# Side-chain replacements in a nanobody directed at SycN

The surface that the nanobody covers on SycN, a type III secretion chaperone from Methylobacterium, comprises a helix near the amino terminus, the start of a later helix and adjoining loops. It is rich in leucine, with charged and polar side chains close by. All structures and binding effects described here come from computation, not experiment.

Target sequence: MSFGRGFLLLGQSFADRLGLPLRPARDGSLSFAFASTGTLSLTPAPDGSRVFVGLARLARRADGDRLRRALMQAGHQASTGRVVRVGLAADDSLHLVTDLADSELDLPSLDACLQELSGLHDRIA

Starting nanobody sequence: DVQLVESGGGLVQAGGSLGLSCAASGTDISKGAMGWYRQAPGKQREMVATSVGANITEYADSAKGRFTISRDNAKNTVYLQMNSLKPEDTAVYYCNYLTFNRRGRFVDYWGQGTQVTVSS

A model of the two together, with the target as the first chain:
């Protein structure tokens, strides 16, 4: 299914900030690597109802409590009303994921998601 | 003050070709997504082709291999080349421009449409 021109236009906005061409993956997802912020991923749900917004960072040190702190920081975010999910990839990168409904999809909301996920990563570090 | 003006429609025999253009004013189309849509009588408007950025195009299944969307950002114009036309391609073709307003929210602009009629 098409990922919608709104999703692609948002991706183009981020690609422009980095001076890069817009290049979707085979599953339609977009990925942007920032130097210190981490790797941003935008993944459209198959039914087009929402976009998953993920920010991944590699661990800077071995730390047995990192996942515990992540789980304590995740879940429902009272300040924004969003839900943040935690994942640990095979390479030990920590993924924080939230989502935007199609009706919420715009530049301020995506920027707010990125700022929120970055702040959570900072507190977990 | 954003205006989209389609041209190039007309009557063509099946198997023929037709080139549509959409000239935009009041905006810079390099900053947004351009698309061609069509509406046949009694049917809902449907996407035909879209162009986002320098290298992303998407086509409806009915258009793949026959239609080509392209842009000339210097002329602020988007094109639809239609080859191997079939009677089922008969419709009003609309140009669409999707961009962000000053608050960063999506806004659509539509042209008035140009009629394409494919005779058998």
């Amino acid at each position: 299914m098409s990922f919608g021109r709104g999703f692609l236009l948002l991706g183009q906005s981020f690609a422009d900030r980095l001076g890069l061409p817009l290049r979707p993956a085979r599953d339609g997802s977009l990925s942007f690597a920032f130097a210190s912020t981490g790797t941003l991923s935008l993944t459209p749900a198959p039914d087009g109802s929402r976009v998953f917004v993920g920010l991944a960072r590699l661990a800077r040190r071995a730390d047995g409590d990192r996942l515990r702190r992540a789980l304590m920081q995740a879940g429902h975010q009272a300040s924004t009303g969003r839900v943040v999910r935690v994942g640990l990839a095979a390479d030990d990168s920590l993924h924080l994921v939230t989502d935007l409904a199609d009706s919420e999809l715009d530049l301020p909301s995506l920027d707010a998601c990125l700022q929120e996920l970055s702040g959570l990563h900072d507190r977990i570090a | 003050d954003v205006q989209l003006v389609e041209s190039g429609g007309g009557l063509v025999q099946a198997g023929g070709s037709l080139g549509l253009s959409c000239a935009a004013s009041g905006t810079d189309i390099s900053k947004g997504a351009m698309g061609w849509y069509r509406q046949a009588p009694g049917k809902q408007r449907e996407m035909v082709a879209t162009s986002v950025g320098a290298n992303i195009t998407e086509y409806a299944d009915s258009a793949k291999g026959r239609f080509t969307i392209s842009r000339d950002n210097a002329k602020n114009t988007v094109y639809l080349q239609m080859n191997s036309l079939k009677p089922e391609d008969t419709a009003v073709y609309y140009c669409n421009y999707l961009t962000f307003n000053r608050r960063g929210r999506f806004v659509d602009y539509w042209g008035q449409g140009t009629q394409v009629t494919v005779s058998s």

Numbering runs sequentially along each chain rather than following an antibody scheme. Target residues are identified as such; all others belong to the nanobody, whose binding loops are CDR1, CDR2 and CDR3. Each candidate is built on and compared with the template, the best design so far.

## p.Asn96Asp, p.Arg105Tyr and p.Asp108Tyr

Together, p.Asn96Asp, p.Arg105Tyr and p.Asp108Tyr in CDR3 give a predicted loss of affinity. In the starting design, Asn96 hydrogen-bonds to target Arg5, Asp108 forms a salt bridge with that arginine, and Arg105 pairs with target Asp106. The candidate cannot be placed reliably on SycN. Uncharged tyrosines cannot preserve the salt bridges, which may explain the loss.

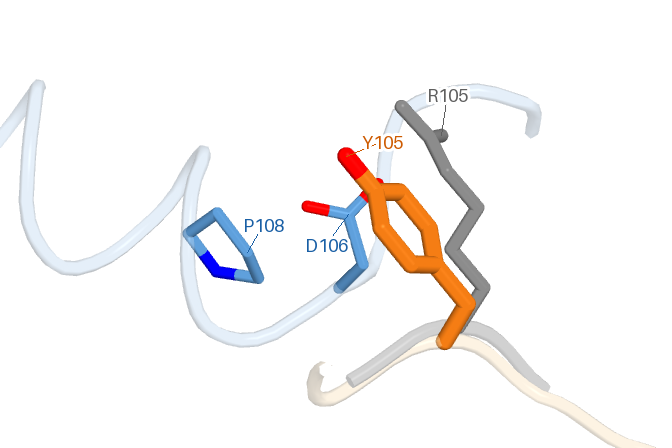
The p.Arg105Tyr replacement beside target Asp106 and Pro108, with the old side chain gray, the new one orange and target residues blue. Throughout, dashed lines are the polar contacts of just the one model drawn; the description keeps to bonds found in a majority of the models.

## p.Arg105His, p.Phe106Tyr and p.Asp108Trp

Predicted affinity falls steeply with p.Arg105His, p.Phe106Tyr and p.Asp108Trp. The template's Phe106 rests against target Gly6, Leu9, Leu10 and Leu105, a nonpolar patch where a hydroxyl could be costly to bury. The salt bridges from positions 105 and 108 are probably lost as well, although no dependable model of the complex emerges.

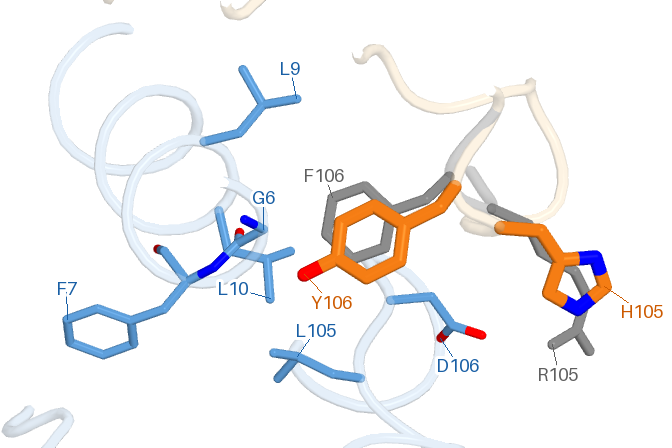
The p.Phe106Tyr and p.Arg105His replacements, overlaid on the template's pose, near target Gly6, Leu9, Leu10, Leu105 and Asp106.

## p.Asn55Gly, p.Glu58Ile and p.Phe100Ile

The candidate carrying p.Asn55Gly, p.Glu58Ile and p.Phe100Ile scores above the starting design and becomes the template. CDR2 gives up hydrogen bonds from Asn55 to the target Leu22 backbone and from Glu58 to target Ser2. Gly55 makes no lasting contact, but Ile58 lies against target Arg5 and Leu8, and Val52 now meets that arginine too. In CDR3, Ile100 keeps the phenylalanine's contacts with target Leu9, Leu10 and Leu107. The added packing plausibly outweighs the lost bonds, though no single replacement can be credited.

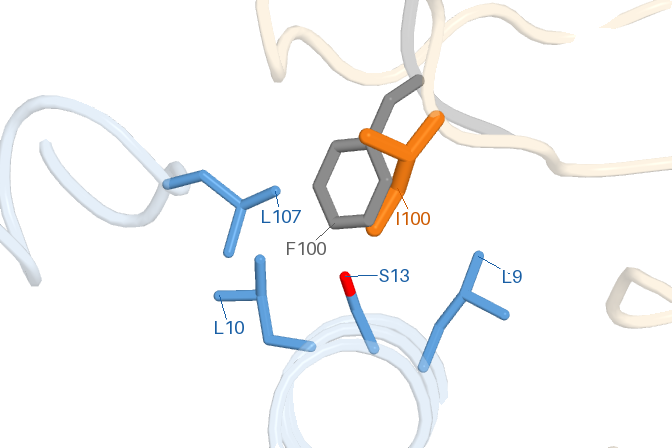
The p.Phe100Ile replacement among target Leu9, Leu10, Ser13 and Leu107.

## p.Ala54Asp and p.Asp108Glu

Adding p.Ala54Asp and p.Asp108Glu is predicted to improve binding, and both are carried forward. Position 54 in CDR2 still only grazes target Gln12, and position 108 retains its salt bridge with target Arg5. The longer glutamate might reach the arginine more comfortably, but the contacts themselves do not explain the gain.

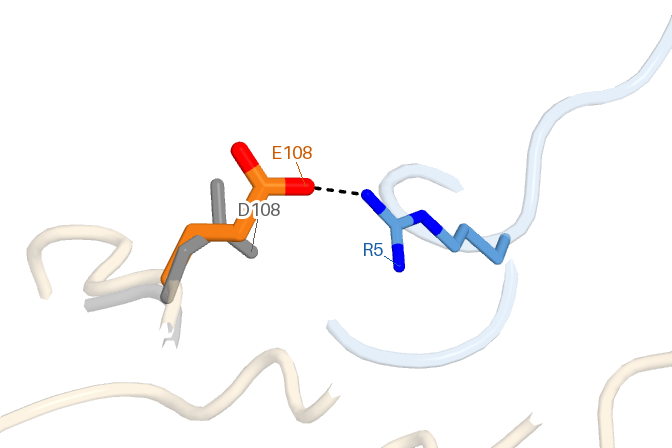
The p.Asp108Glu replacement beside target Arg5.

## p.Thr50Ser and p.Glu108Val

With p.Thr50Ser and p.Glu108Val, the nanobody is expected to be a much weaker binder. Both template residues engage target Arg5, Thr50 by packing from CDR2 and Glu108 by charge pairing. Serine lacks threonine's methyl group and valine has no charge, so the hold on the arginine probably loosens. The new arrangement is uncertain.

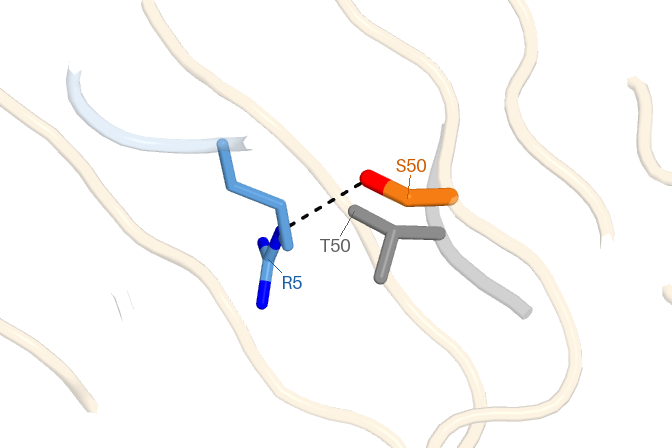
The p.Thr50Ser replacement next to target Arg5.

## p.Ile100Thr

On its own, p.Ile100Thr lowers predicted affinity. Ile100 contacts target Leu9 and Leu10, whereas threonine keeps only the former. Val52 also loses target Leu9, although Ile56 gains target Leu8. A smaller, partly polar side chain seems to cover these leucines less well.

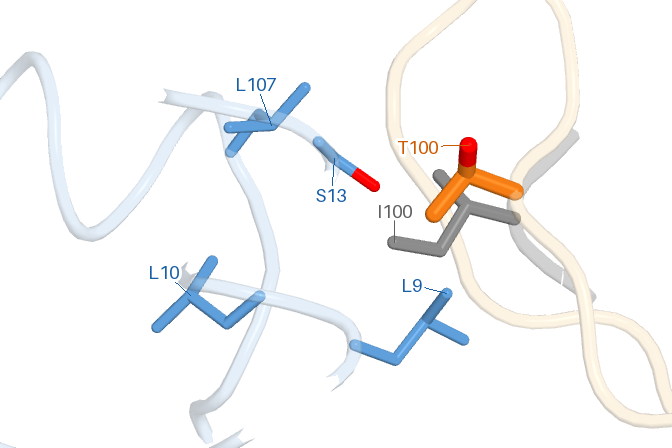
The p.Ile100Thr replacement with target Leu9, Leu10, Ser13 and Leu107.

## p.Arg103Pro

A large predicted loss follows p.Arg103Pro in CDR3. Arg103 merely brushes target Pro108, so its contacts offer little explanation, and the candidate has no reliable bound structure. Proline restricts the backbone and may distort the loop beside Gly104, which hydrogen-bonds to target Leu107.

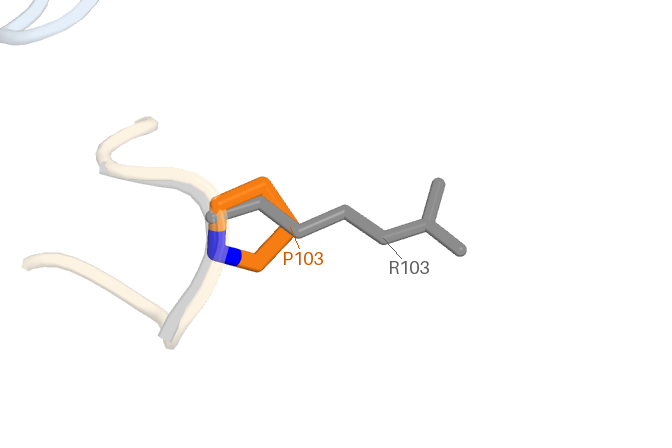
The p.Arg103Pro replacement, with no target residue near enough to be drawn.

## p.Leu98Glu and p.Phe106Ile

Combining p.Leu98Glu with p.Phe106Ile is predicted to impair binding severely. In the template's CDR3, Leu98 sits against target Arg5 and Leu9, and Phe106 against target Gly6 and Leu9. The new contacts cannot be assigned with confidence. Burying a carboxylate beside leucine could be costly, as could removing a flat ring from the helix surface.

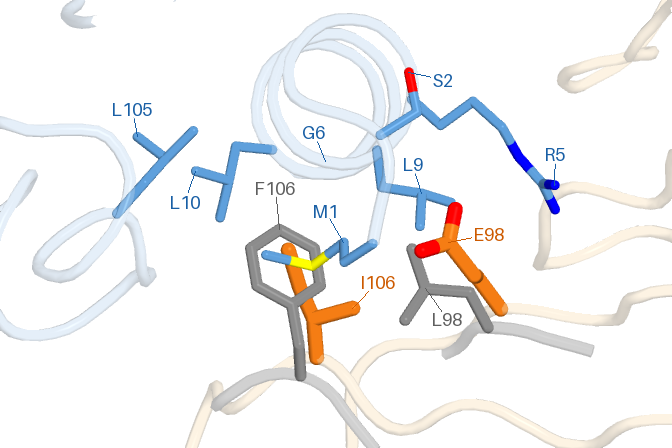
The p.Phe106Ile and p.Leu98Glu replacements near target Arg5, Gly6, Leu9, Leu10 and Leu105.

## p.Gly53Lys and p.Gly104Ile

The pair p.Gly53Lys and p.Gly104Ile scores far below the template. Gly53 in CDR2 lies just within reach of target Gln12, while Gly104 shares a backbone hydrogen bond with target Leu107. Isoleucine may disfavor the loop shape behind that bond, or lysine may crowd the helix. Without a trustworthy model, both remain possible.

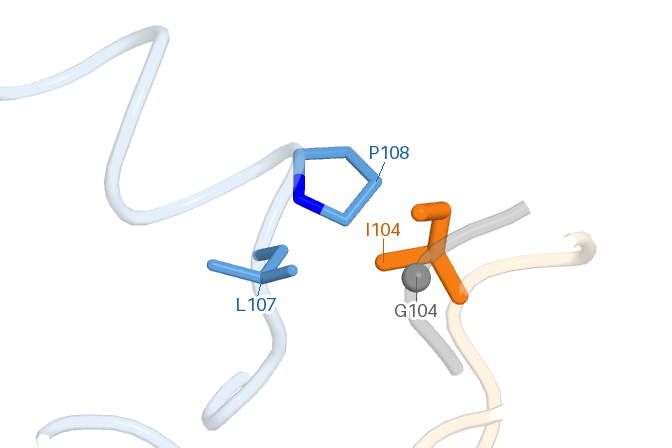
The p.Gly104Ile replacement beside target Leu107 and Pro108.

## p.Leu98Ser

Predicted affinity falls sharply with p.Leu98Ser alone. Leucine spans target Arg5 and Leu9, and the short, polar serine probably leaves that space unfilled. Although the candidate's placement is unresolved, this isolated replacement indicates that position 98 matters in its own right.

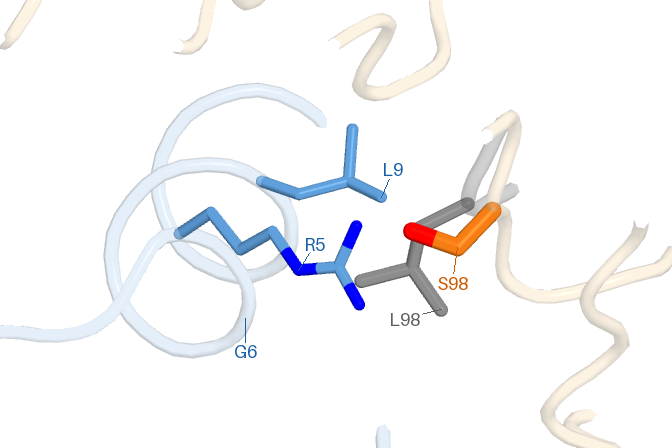
The p.Leu98Ser replacement, overlaid on the template's pose, with target Arg5, Gly6 and Leu9.

## p.Ala33Gln and p.Ile56Lys

Introducing p.Ala33Gln and p.Ile56Lys brings a large predicted loss. Ala33 in CDR1 lightly touches target Arg5 and Leu9, and Ile56 in CDR2 leans on target Leu22. No convincing complex is obtained. Glutamine may be too large for the space facing the helix, and lysine may suit the leucine contact poorly.

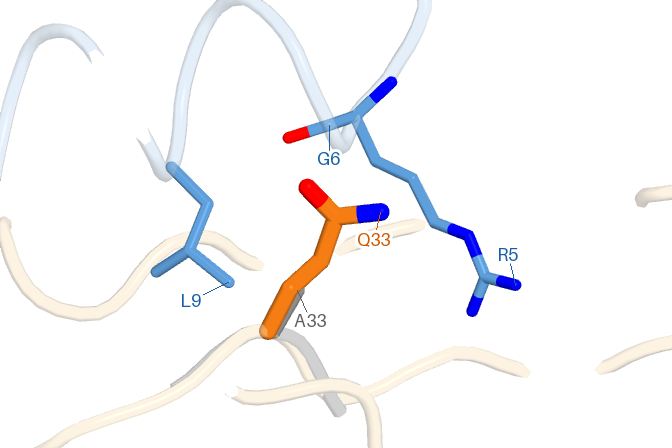
The p.Ala33Gln replacement, overlaid on the template's pose, near target Arg5, Gly6 and Leu9.

## p.Gly53Ser

Predicted affinity rises with p.Gly53Ser, which joins the template. Where glycine scarcely reaches target Gln12, serine both packs against it and forms a hydrogen bond. As the only replacement, it accounts for the gain, probably because its small hydroxyl-bearing side chain meets a polar partner without crowding the helix.

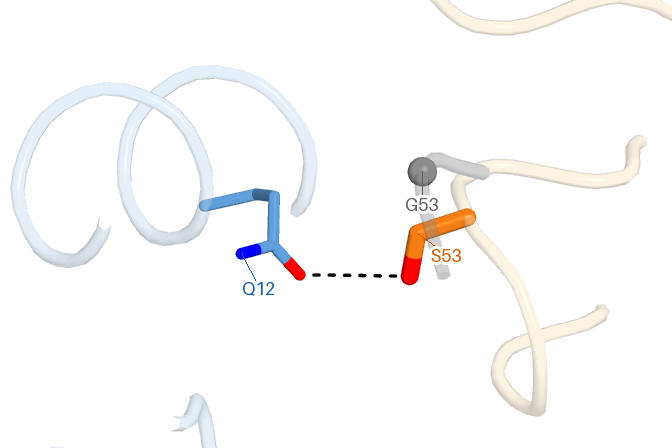
The p.Gly53Ser replacement beside target Gln12.

## p.Ile58Ala, p.Ile100Phe and p.Glu108Asp

A candidate with p.Ile58Ala, p.Ile100Phe and p.Glu108Asp scores far below the new template. Its binding mode is uncertain, but Phe100 and Asp108 are starting residues, able in that setting to contact the target leucines and target Arg5, respectively. Alanine is probably too short to reproduce the packing of Ile58 against target Arg5 and Leu8, though the reversions may contribute too.

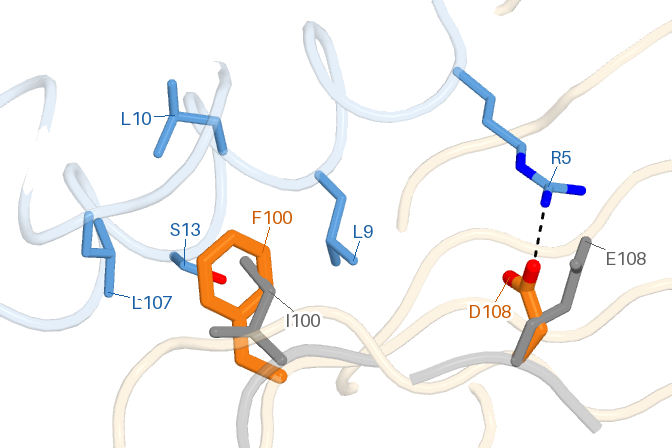
The p.Ile100Phe and p.Glu108Asp replacements with target Arg5, Leu9, Leu10 and Leu107.

## p.Val52Met, p.Asn96Trp and p.Glu108Gln

The combination of p.Val52Met, p.Asn96Trp and p.Glu108Gln is expected to make a far weaker binder. In the template, target Arg5 receives packing from Val52, a hydrogen bond from Asn96 and a salt bridge from Glu108; Val52 also covers target Leu8 and Leu9. Added bulk and lost charge plausibly disrupt this site, although the resulting geometry is undetermined.

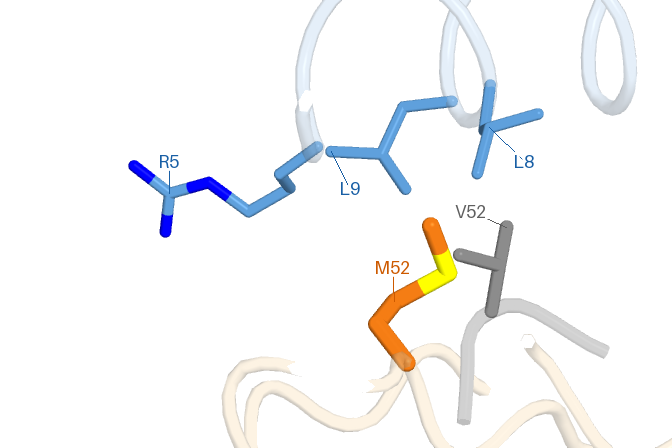
The p.Val52Met replacement among target Arg5, Leu8 and Leu9.

## p.Ser53Gly, p.Arg105Gly and p.Glu108Asp

Together, p.Ser53Gly, p.Arg105Gly and p.Glu108Asp are predicted to impair binding greatly. The glycines forfeit the hydrogen bond to target Gln12 and the salt bridge to target Asp106, along with packing at both sites. Val52 loses target Arg5 and Leu9, while Ile56 gains target Pro24. Since Asp108 still pairs with target Arg5, the glycines are the likelier causes, though the effects are not separated.

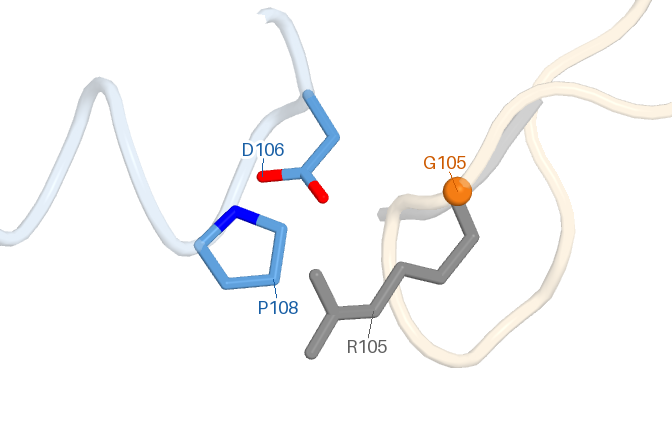
The p.Arg105Gly replacement beside target Asp106 and Pro108.

## p.Ser53Thr and p.Ile58Val

The replacements p.Ser53Thr and p.Ile58Val yield a predicted loss. Thr53 stays against target Gln12 but lacks the hydrogen bond. Val58 only skims target Leu8, whereas isoleucine packs against both it and target Arg5. Even conservative changes appear to disturb the fit of CDR2.

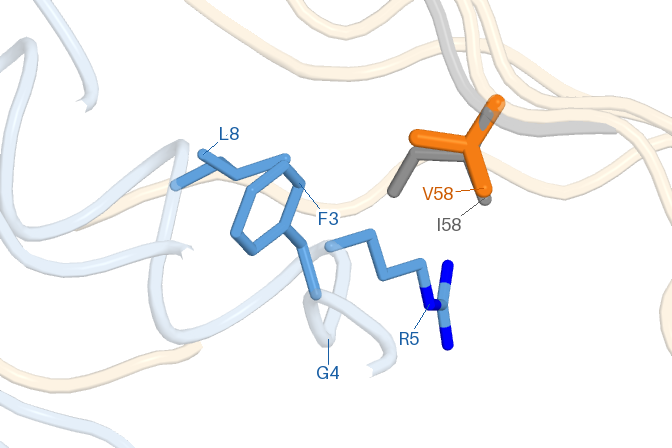
The p.Ile58Val replacement near target Phe3, Gly4, Arg5 and Leu8.

## p.Ile56Trp and p.Arg103Met

Predicted affinity is essentially unchanged by p.Ile56Trp and p.Arg103Met, so the template is retained. Trp56 settles against target Leu8 and Pro24, where Ile56 only brushes target Leu8 and Leu22. Met103, like arginine, hardly reaches target Pro108. Asn101 gains a backbone hydrogen bond with target Arg17, but Val52 loses target Leu9 and Ile58 loses target Leu8, so gains and losses may cancel.

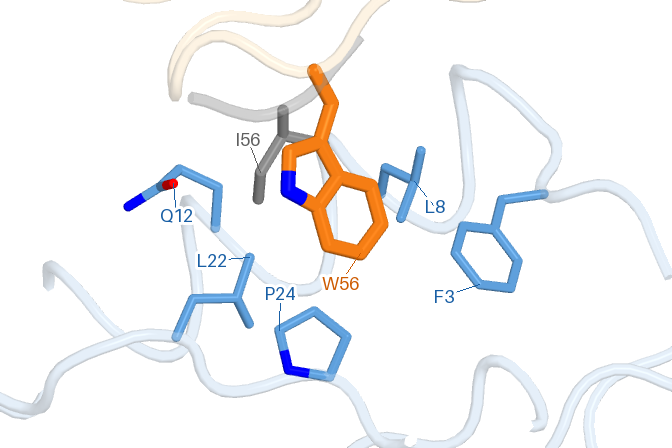
The p.Ile56Trp replacement near target Leu8, Leu22 and Pro24.

## p.Leu98Arg

With p.Leu98Arg, predicted affinity falls far below that of the template. Leucine's packing against target Arg5 and Leu9 would give way to a long, positive side chain beside another arginine. No secure placement is found, but repulsion and crowding are plausible. Taken with the serine and glutamate candidates, this suggests a need for nonpolar bulk here.

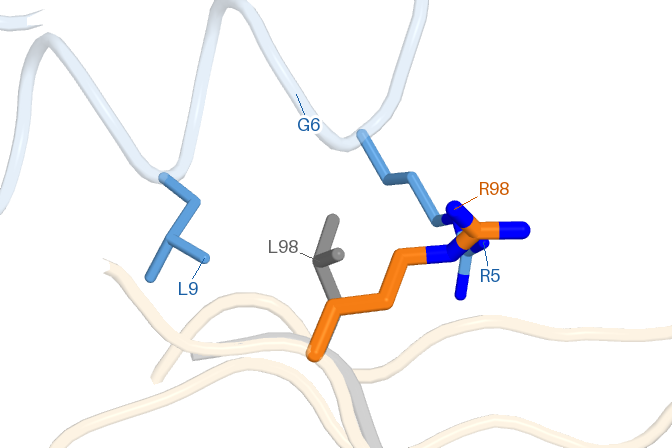
The p.Leu98Arg replacement, overlaid on the template's pose, with target Arg5, Gly6 and Leu9.

## The final design and what the predictions favor

The best design carries p.Gly53Ser, p.Ala54Asp, p.Asn55Gly, p.Glu58Ile, p.Phe100Ile and p.Asp108Glu. It scores far above the starting nanobody, and its interface is predicted with moderate confidence.

Final sequence: DVQLVESGGGLVQAGGSLGLSCAASGTDISKGAMGWYRQAPGKQREMVATSVSDGITIYADSAKGRFTISRDNAKNTVYLQMNSLKPEDTAVYYCNYLTINRRGRFVEYWGQGTQVTVSS

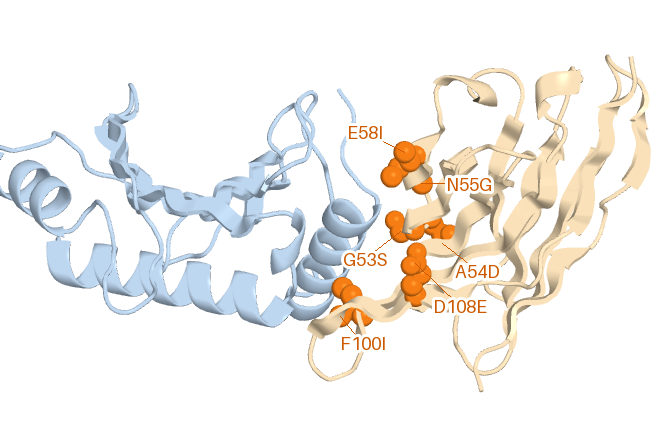
The final complex, with the target pale blue, the nanobody pale orange and side chains that differ from the start as orange spheres.

The predictions favor a binder that surrounds target Arg5, with an acidic residue at position 108, hydrogen bonds from framework Tyr37 and from Asn96, and packing from Thr50. Nonpolar side chains cover that arginine and the neighboring target leucines: Val52 and Ile58 from CDR2, and Leu98, Ile100 and Phe106 from CDR3. Around this core, Ser53 hydrogen-bonds to target Gln12, Gly104 meets the backbone of target Leu107, and Arg105 pairs with target Asp106. Single replacements support Ser53, Leu98 and Ile100 directly; the other preferences rest on modelled contacts and combined changes.

The predictions disfavor polar or charged residues at position 98, threonine at 100 and proline at 103. Less directly, they argue against removing the charges at 105 and 108, shortening Ile58, or enlarging Ala33 and Gly104. Extra bulk at position 56 appears tolerated, but brings no evident predicted gain.